The target was the ferredoxin reductase component of 3-ketosteroid-9-alpha-monooxygenase from Mycobacteriaceae.

Target sequence: MFKSLDSDPFAAVVIEEDDSDQEPATAVVTLDGTTHEVRWPRSATLLDVLLDKGLDAPFSCREGHCGACAVLKKSGDVEMKINDVLEPSDLEEGLILGCQATPVSDSVEVTYDE

Starting antibody Fv, numbered sequentially along each chain: VH: QVQLVQSGAEVKKPGSSVKVSCKASGGSISNYIVSWVRQAPGQGLEWMGWIYPSSGSTNYAQKFQGRVIITADESSNTAYMELNSLKSEDTAVYYCAKERDRYYGGRRISSAMDMAIWGQGTMVTVSS VL: DIVLTQTPLSLPVSLGDQASISCRSSQSRGEILRRWRLHWYLQKPGQSPKLLIYKASNRASGVPDRFSGSGSGTDFTLKISRVEAEDLGVYFCSQLSDSASITFGAGTKLELK

Every structure and binding outcome here came from prediction, and none was measured.

## Candidate 1: CDR-H3 and CDR-L1

The substitutions were VH p.Arg107His + VL p.Arg29Trp. VH Arg107 had a salt bridge to target Asp84 and a hydrogen bond to the Asn83 backbone. VL Arg29 paired with target Asp32 and rested against Tyr112.

The predicted hold on the target became much looser, so the start remained the working design. VH His107 had no stable contact, and VL Trp29 only grazed target Tyr112. Replacing long, positive side chains beside aspartates was the likely cost, though either change could have dominated.

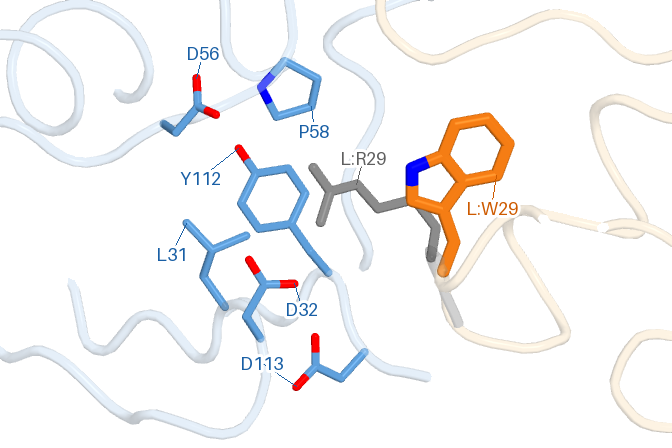
VL p.Arg29Trp near target Asp32 and Tyr112, with the old side chain gray, the new one orange and target residues blue. In every panel, a dashed line is a polar contact in that particular model; some don't hold up in repeat predictions, and the text doesn't count them.

## Candidate 2: CDR-H3

Next came VH p.Glu99Arg + p.Ile109Ser + p.Ser111Asn. VH Glu99 had no stable contact, VH Ile109 lay against target Asp84, and VH Ser111 brushed target Val85 and Glu87.

This binder was predicted to stick better and became the working design. The new residues made little contact themselves. However, VH Ile33 now met target Cys66 and VH Asn59 hydrogen-bonded to target Ser60, while VH Arg100 and Arg102 lost their salt bridges to target Glu87. The loop may have settled differently, and added positive charge may have suited this acidic target.

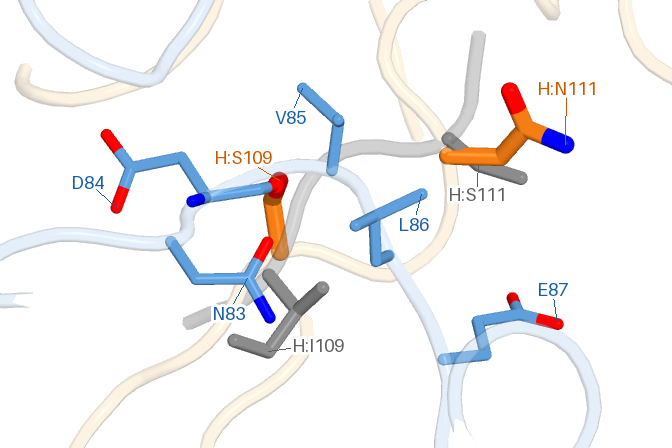
VH p.Ile109Ser + p.Ser111Asn beside target Asp84, Val85 and Glu87.

## Candidate 3: CDR-H2 and CDR-H3

In VH p.Ser57Thr + p.Arg102Asn, the outgoing serine hydrogen-bonded to target Glu63, while the arginine no longer had a steady partner.

The pair outperformed the working design in prediction and was carried forward. VH Thr57 kept the bond and also packed against target Cys61, and VH Asn102 made no stable contact. Threonine retains the hydroxyl and adds a methyl group, a plausible source of the gain, although it was not tested alone.

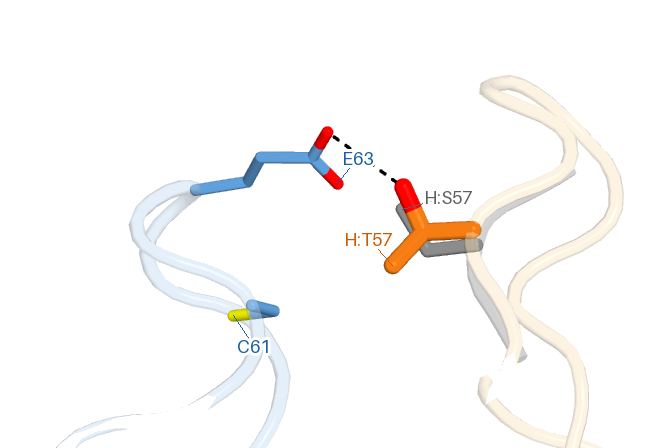
VH p.Ser57Thr beside target Cys61 and Glu63.

## Candidate 4: CDR-L2 and CDR-L3

This candidate carried VL p.Lys55His + p.Ala100Phe. VL Lys55 formed salt bridges with target Glu87 and Asp90, and VL Ala100 sat against target Cys66.

The modelled grip was far weaker, and the pair was dropped. No reliable pose emerged, leaving no new contacts to inspect. Histidine is shorter than lysine and mostly neutral, and phenylalanine may not have fitted the alanine's space.

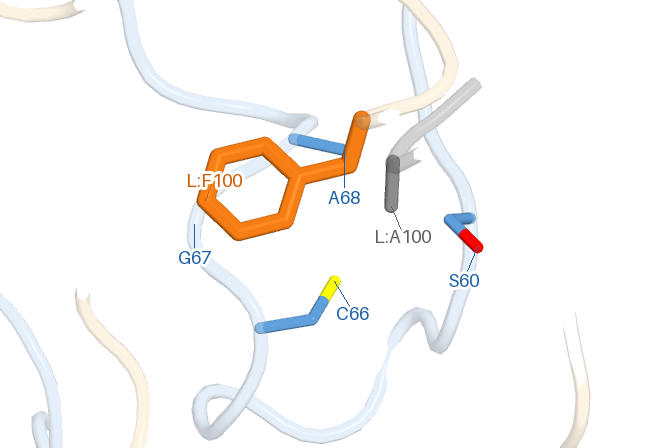
VL p.Ala100Phe near target Ser60, Cys66, Gly67 and Ala68.

## Candidate 5: CDR-H2, CDR-H3 and CDR-L3

The set was VH p.Tyr52Met + VH p.Arg99Tyr + VL p.Asp98Gln. VH Tyr52 packed against target His65, whose backbone now accepted a hydrogen bond from VH Arg99. VL Asp98 touched target Pro58 and shared a backbone hydrogen bond with Phe59.

The binder was expected to stick much less well and was set aside. VH Met52 and VL Gln98 kept their packing, but the bonds to target His65 and Phe59 disappeared, as did the one between VH Asn59 and target Ser60. The fit along this target loop had probably slackened.

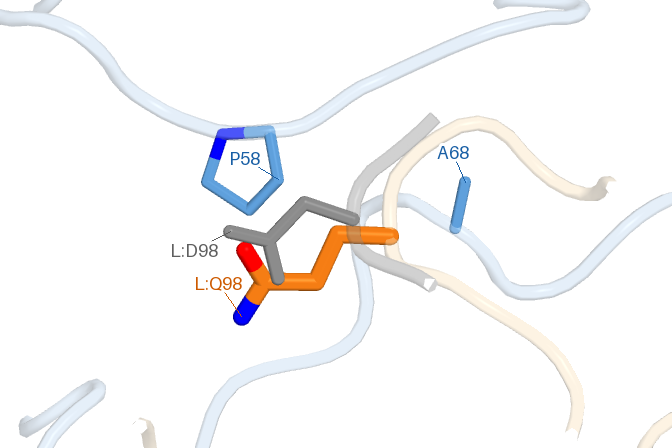
VL p.Asp98Gln near target Pro58 and Ala68.

## Candidate 6: CDR-L1

VL p.Gly30Thr + p.Glu31Lys changed residues that paired, backbone to backbone, with target Tyr112 and Glu114 respectively.

The candidate underperformed in prediction and was not kept. Both new residues still hydrogen-bonded to the target's tail and added packing. However, VL Ile32 lost its backbone bond and packing with target Glu114, and VL Asp98 lost its bond to target Phe59. A side chain in place of glycine may have disturbed the backbone alignment.

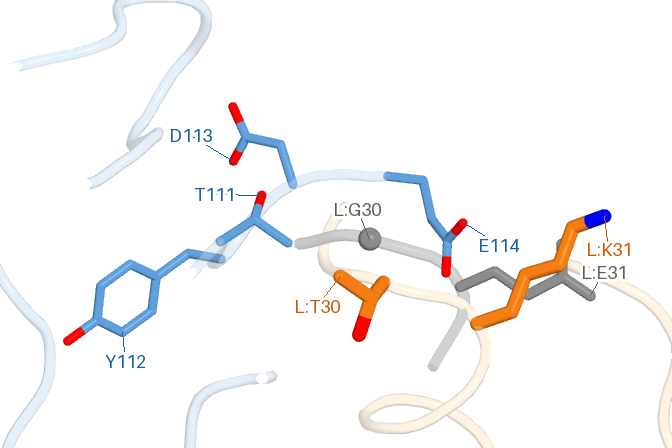
VL p.Gly30Thr + p.Glu31Lys along target Tyr112, Asp113 and Glu114.

## Candidate 7: CDR-L1 and CDR-L3

With VL p.Glu31Ala + p.Asp98Glu, the affected residues had backbone bonds to target Glu114 and Phe59 respectively, and the aspartate also touched target Pro58.

The computed hold was much looser, so the working design stayed. VL Ala31 preserved its bond. VL Glu98 still touched target Pro58 but lost Phe59, just as glutamine had. Since the charge was unchanged there, side-chain length may have mattered, though the alanine could also have contributed.

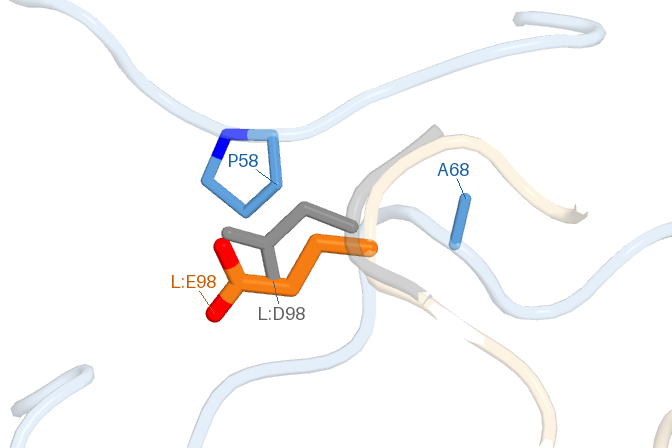
VL p.Asp98Glu near target Pro58 and Ala68.

## Candidate 8: CDR-L1 and CDR-L3

VL p.Gly30Ser + p.Ser97Tyr replaced the glycine bonded to target Tyr112 and a serine that just reached target Ala68.

This binder was predicted to stick far worse and was discarded. VL Ser30 kept the bond and leaned on target Glu114, but VL Glu31 and Ile32 lost their backbone bonds to that residue. This echoed the threonine variant, suggesting that glycine allowed the best pairing. VL Tyr97 added bulk while still only skimming target Ala68.

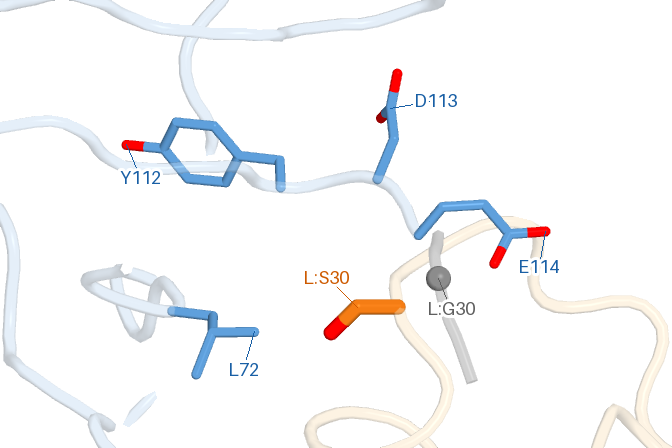
VL p.Gly30Ser near target Tyr112, Asp113 and Glu114.

## Candidate 9: CDR-H3

The substitutions were VH p.Met113Ala + p.Asp114Leu. The methionine packed against target Cys66, and the aspartate had no lasting contact.

In prediction the pair beat the working design and took its place. Neither new residue held the target steadily, but VH Arg108 now lay against target Asp84 and hydrogen-bonded to the Asn83 backbone. The benefit was probably indirect, through a reshaped loop or one less negative charge.

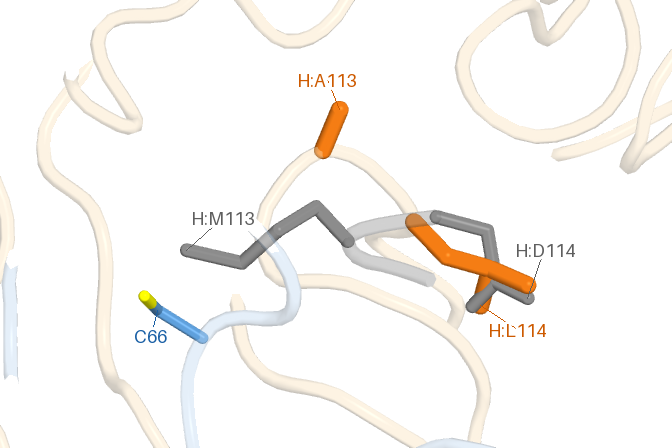
VH p.Met113Ala + p.Asp114Leu with target Cys66.

## Candidate 10: CDR-H3 and CDR-L3

Here the set was VH p.Ser109Ala + VL p.Leu96Val. The serine grazed target Asp84, and the leucine packed against target Gly67.

The predicted grip loosened, and neither change was retained. VH Ala109 still grazed target Asp84, but VL Val96 lost its contact, probably being too short to reach. VH Arg108 also let go of the target, and new contacts elsewhere apparently did not compensate.

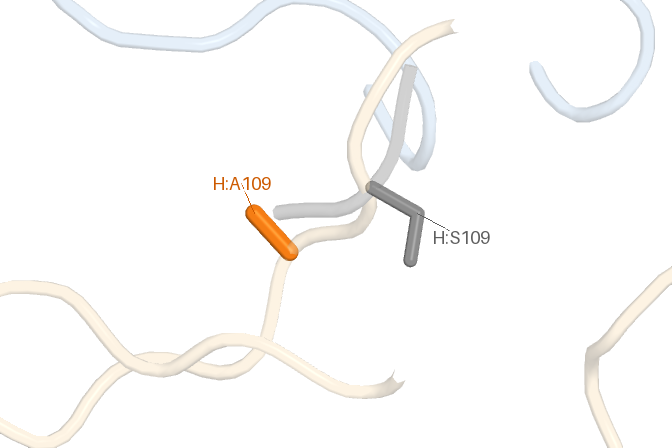
VH p.Ser109Ala, with the old binder laid onto the new pose and no target residue near enough to draw.

## Candidate 11: CDR-L1 and CDR-L3

In VL p.Leu33Phe + p.Ser97Arg, the leucine had nestled against target Ala70 and Tyr112, while the serine lightly touched target Ala68.

The binder was expected to stick much worse and was not adopted. VL Phe33 additionally reached target Val71, Leu72 and Leu95, VL Arg97 gained nothing, and VL Asp98 lost its bond to target Phe59. The extra hydrophobic contact could have reflected crowding, or a large residue at VL 97 could again have distorted CDR-L3.

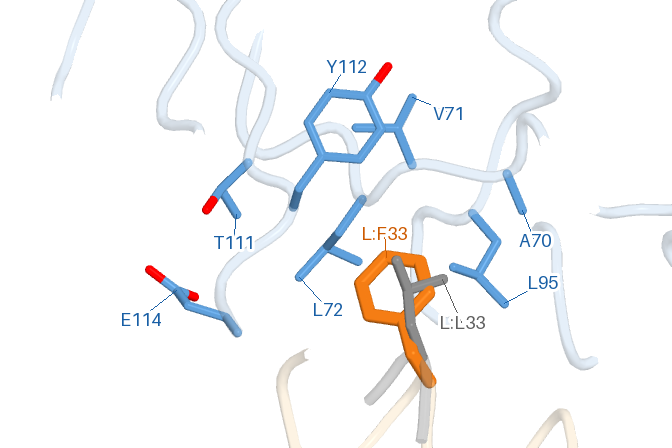
VL p.Leu33Phe among target Ala70, Val71, Leu72, Leu95 and Tyr112.

## Candidate 12: CDR-H2 and CDR-H3

VH p.Tyr52Phe + p.Arg99Gly altered the residues around target His65. The tyrosine packed against it and hydrogen-bonded to it, and the arginine bonded to its backbone.

The candidate roughly matched the working design in prediction and did not replace it. VH Phe52 kept the packing, but both hydrogen bonds went, along with the VH Arg108 contacts. Those interactions therefore seemed dispensable, at least with an aromatic ring still against target His65.

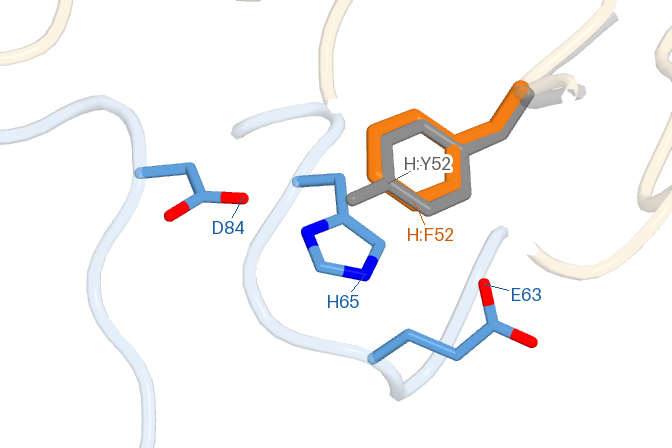
VH p.Tyr52Phe near target Glu63, His65 and Asp84.

## Candidate 13: CDR-L1 and CDR-L3

The next pair was VL p.Arg29Ser + p.Ser99Leu. The arginine had its salt bridge to target Asp32, and the serine's backbone hydrogen-bonded to target Ser60.

The modelled hold was far looser, and the pair was dropped. Both interactions gave way to glancing contacts. Serine, like tryptophan earlier, could not supply a positive charge at VL 29, and leucine may have been too bulky for a close backbone approach at VL 99.

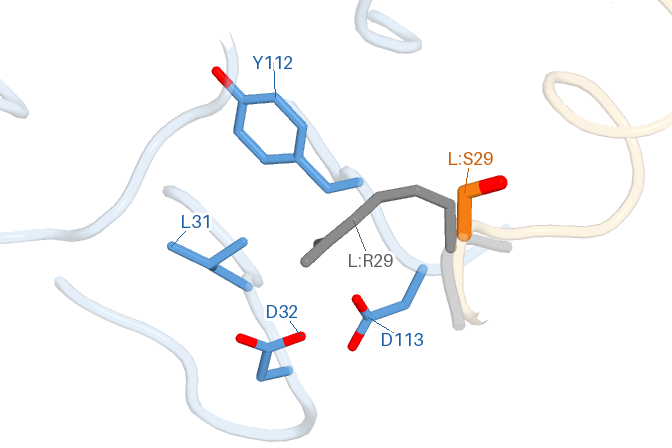
VL p.Arg29Ser near target Asp32 and Tyr112.

## Candidate 14: CDR-H3 and CDR-L1

This candidate combined VH p.Asn111Lys + VL p.Leu33Met. The asparagine skimmed target Cys66, Gly67 and Val85, and the leucine contacted target Ala70 and Tyr112.

It was predicted to stick much less well and was left behind. VH Lys111 packed against target Val85 and Glu87, bonding to the latter through its backbone, while VH Arg99 and Arg108 lost their contacts. VL Met33 traded target Tyr112 for Val71 and Leu95. As with phenylalanine, hydrophobicity alone may not have reproduced leucine's fit.

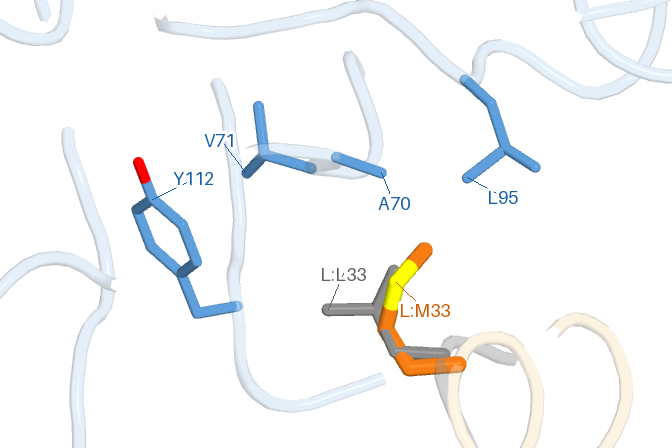
VL p.Leu33Met among target Ala70, Val71, Leu95 and Tyr112.

## Candidate 15: CDR-H1, CDR-L1 and the VL framework

The set was VH p.Ile33Thr + VL p.Leu33Asp + VL p.Tyr54Asn. The isoleucine lay against target His65 and Cys66, the leucine against target Ala70 and Tyr112, and the tyrosine at the edge of target Glu87.

The set fell far below the working design in prediction and was discarded. The complex could not be modelled with confidence. A carboxylate in a hydrophobic patch was a likely problem, although all three changes removed nonpolar surface.

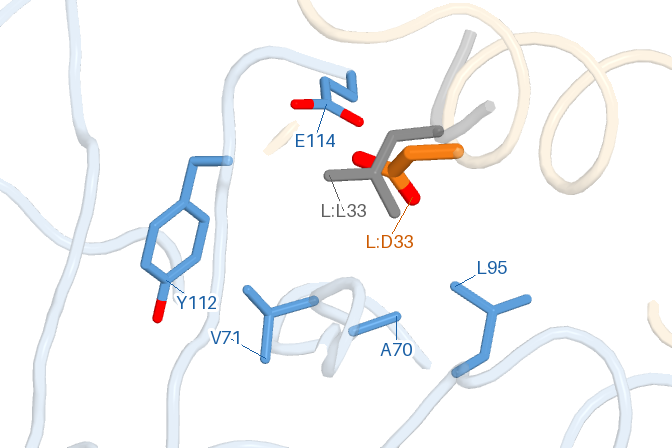
VL p.Leu33Asp near target Ala70, Val71, Leu95 and Tyr112.

## Candidate 16: CDR-H3 and CDR-L1

VH p.Arg99Glu + VH p.Asn111Ser + VL p.Glu31Pro restored two starting residues and added a proline. The arginine had bonded to the target His65 backbone, the asparagine had skimmed target Cys66, Gly67 and Val85, and the glutamate had a backbone bond to target Glu114.

The computed hold was looser, so the working design stood. VH Glu99 and Ser111 made only light contacts. VL Pro31, which has no backbone NH, packed against target Glu114 without the bond. Since glycine had been tolerated at VH 99, the likelier costs were the added negative charge there or the proline.

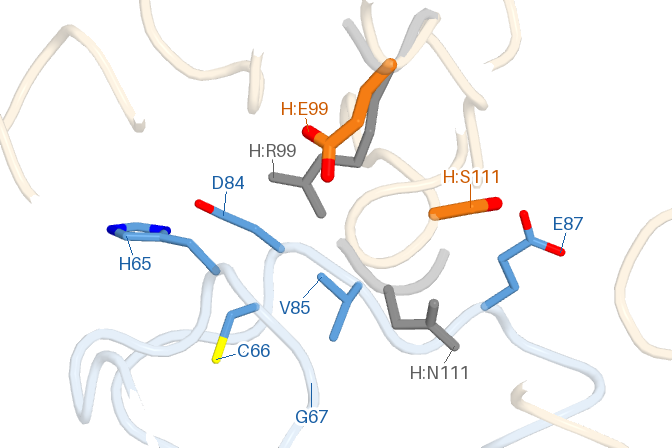
VH p.Arg99Glu + p.Asn111Ser near target His65, Cys66, Val85 and Glu87.

## What the predictions favored

Candidate 9 was the best overall, with a confidently modelled interface and far better predicted binding than the start. It carried VH p.Ser57Thr + p.Glu99Arg + p.Arg102Asn + p.Ile109Ser + p.Ser111Asn + p.Met113Ala + p.Asp114Leu.

Final sequence: VH: QVQLVQSGAEVKKPGSSVKVSCKASGGSISNYIVSWVRQAPGQGLEWMGWIYPSSGTTNYAQKFQGRVIITADESSNTAYMELNSLKSEDTAVYYCAKRRDNYYGGRRSSNAALMAIWGQGTMVTVSS VL: DIVLTQTPLSLPVSLGDQASISCRSSQSRGEILRRWRLHWYLQKPGQSPKLLIYKASNRASGVPDRFSGSGSGTDFTLKISRVEAEDLGVYFCSQLSDSASITFGAGTKLELK

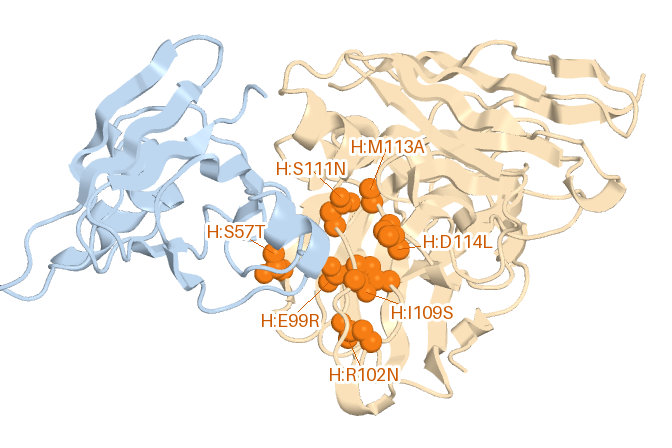
The final complex, with the target pale blue, the binder pale orange and side chains that differ from the start as orange spheres.

Every candidate that altered VL was predicted to bind worse, although substitutions always came in groups, so individual assignments remained inferences. The predictions favored positive side chains facing the target's acids: VL Arg29 at Asp32, VL Lys55 at Glu87 and Asp90, and the untested VL Arg35 at Glu93. They also favored VL Gly30, Glu31 and Ile32 pairing through their backbones with the target's tail. VL Leu33 and the untested Trp36 covered the hydrophobic patch around target Ala70.

Along the target loop from Pro58 to Ala68, the preferred fit used VL Leu96 for reach, followed by compact residues: VL Ser97, Asp98, Ser99 and Ala100. The same loop suited a nonpolar VH Ile33, an aromatic ring at VH 52 against target His65, and VH Thr57 with its hydroxyl at target Glu63.

The predicted gains all came from VH, mostly at CDR-H3 positions with little direct contact, and two of the three removed an acidic residue. The predictions argued against losing the VL salt bridges, enlarging CDR-L3 residues, or replacing VL Gly30 or Leu33, even when the replacement touched more of the target.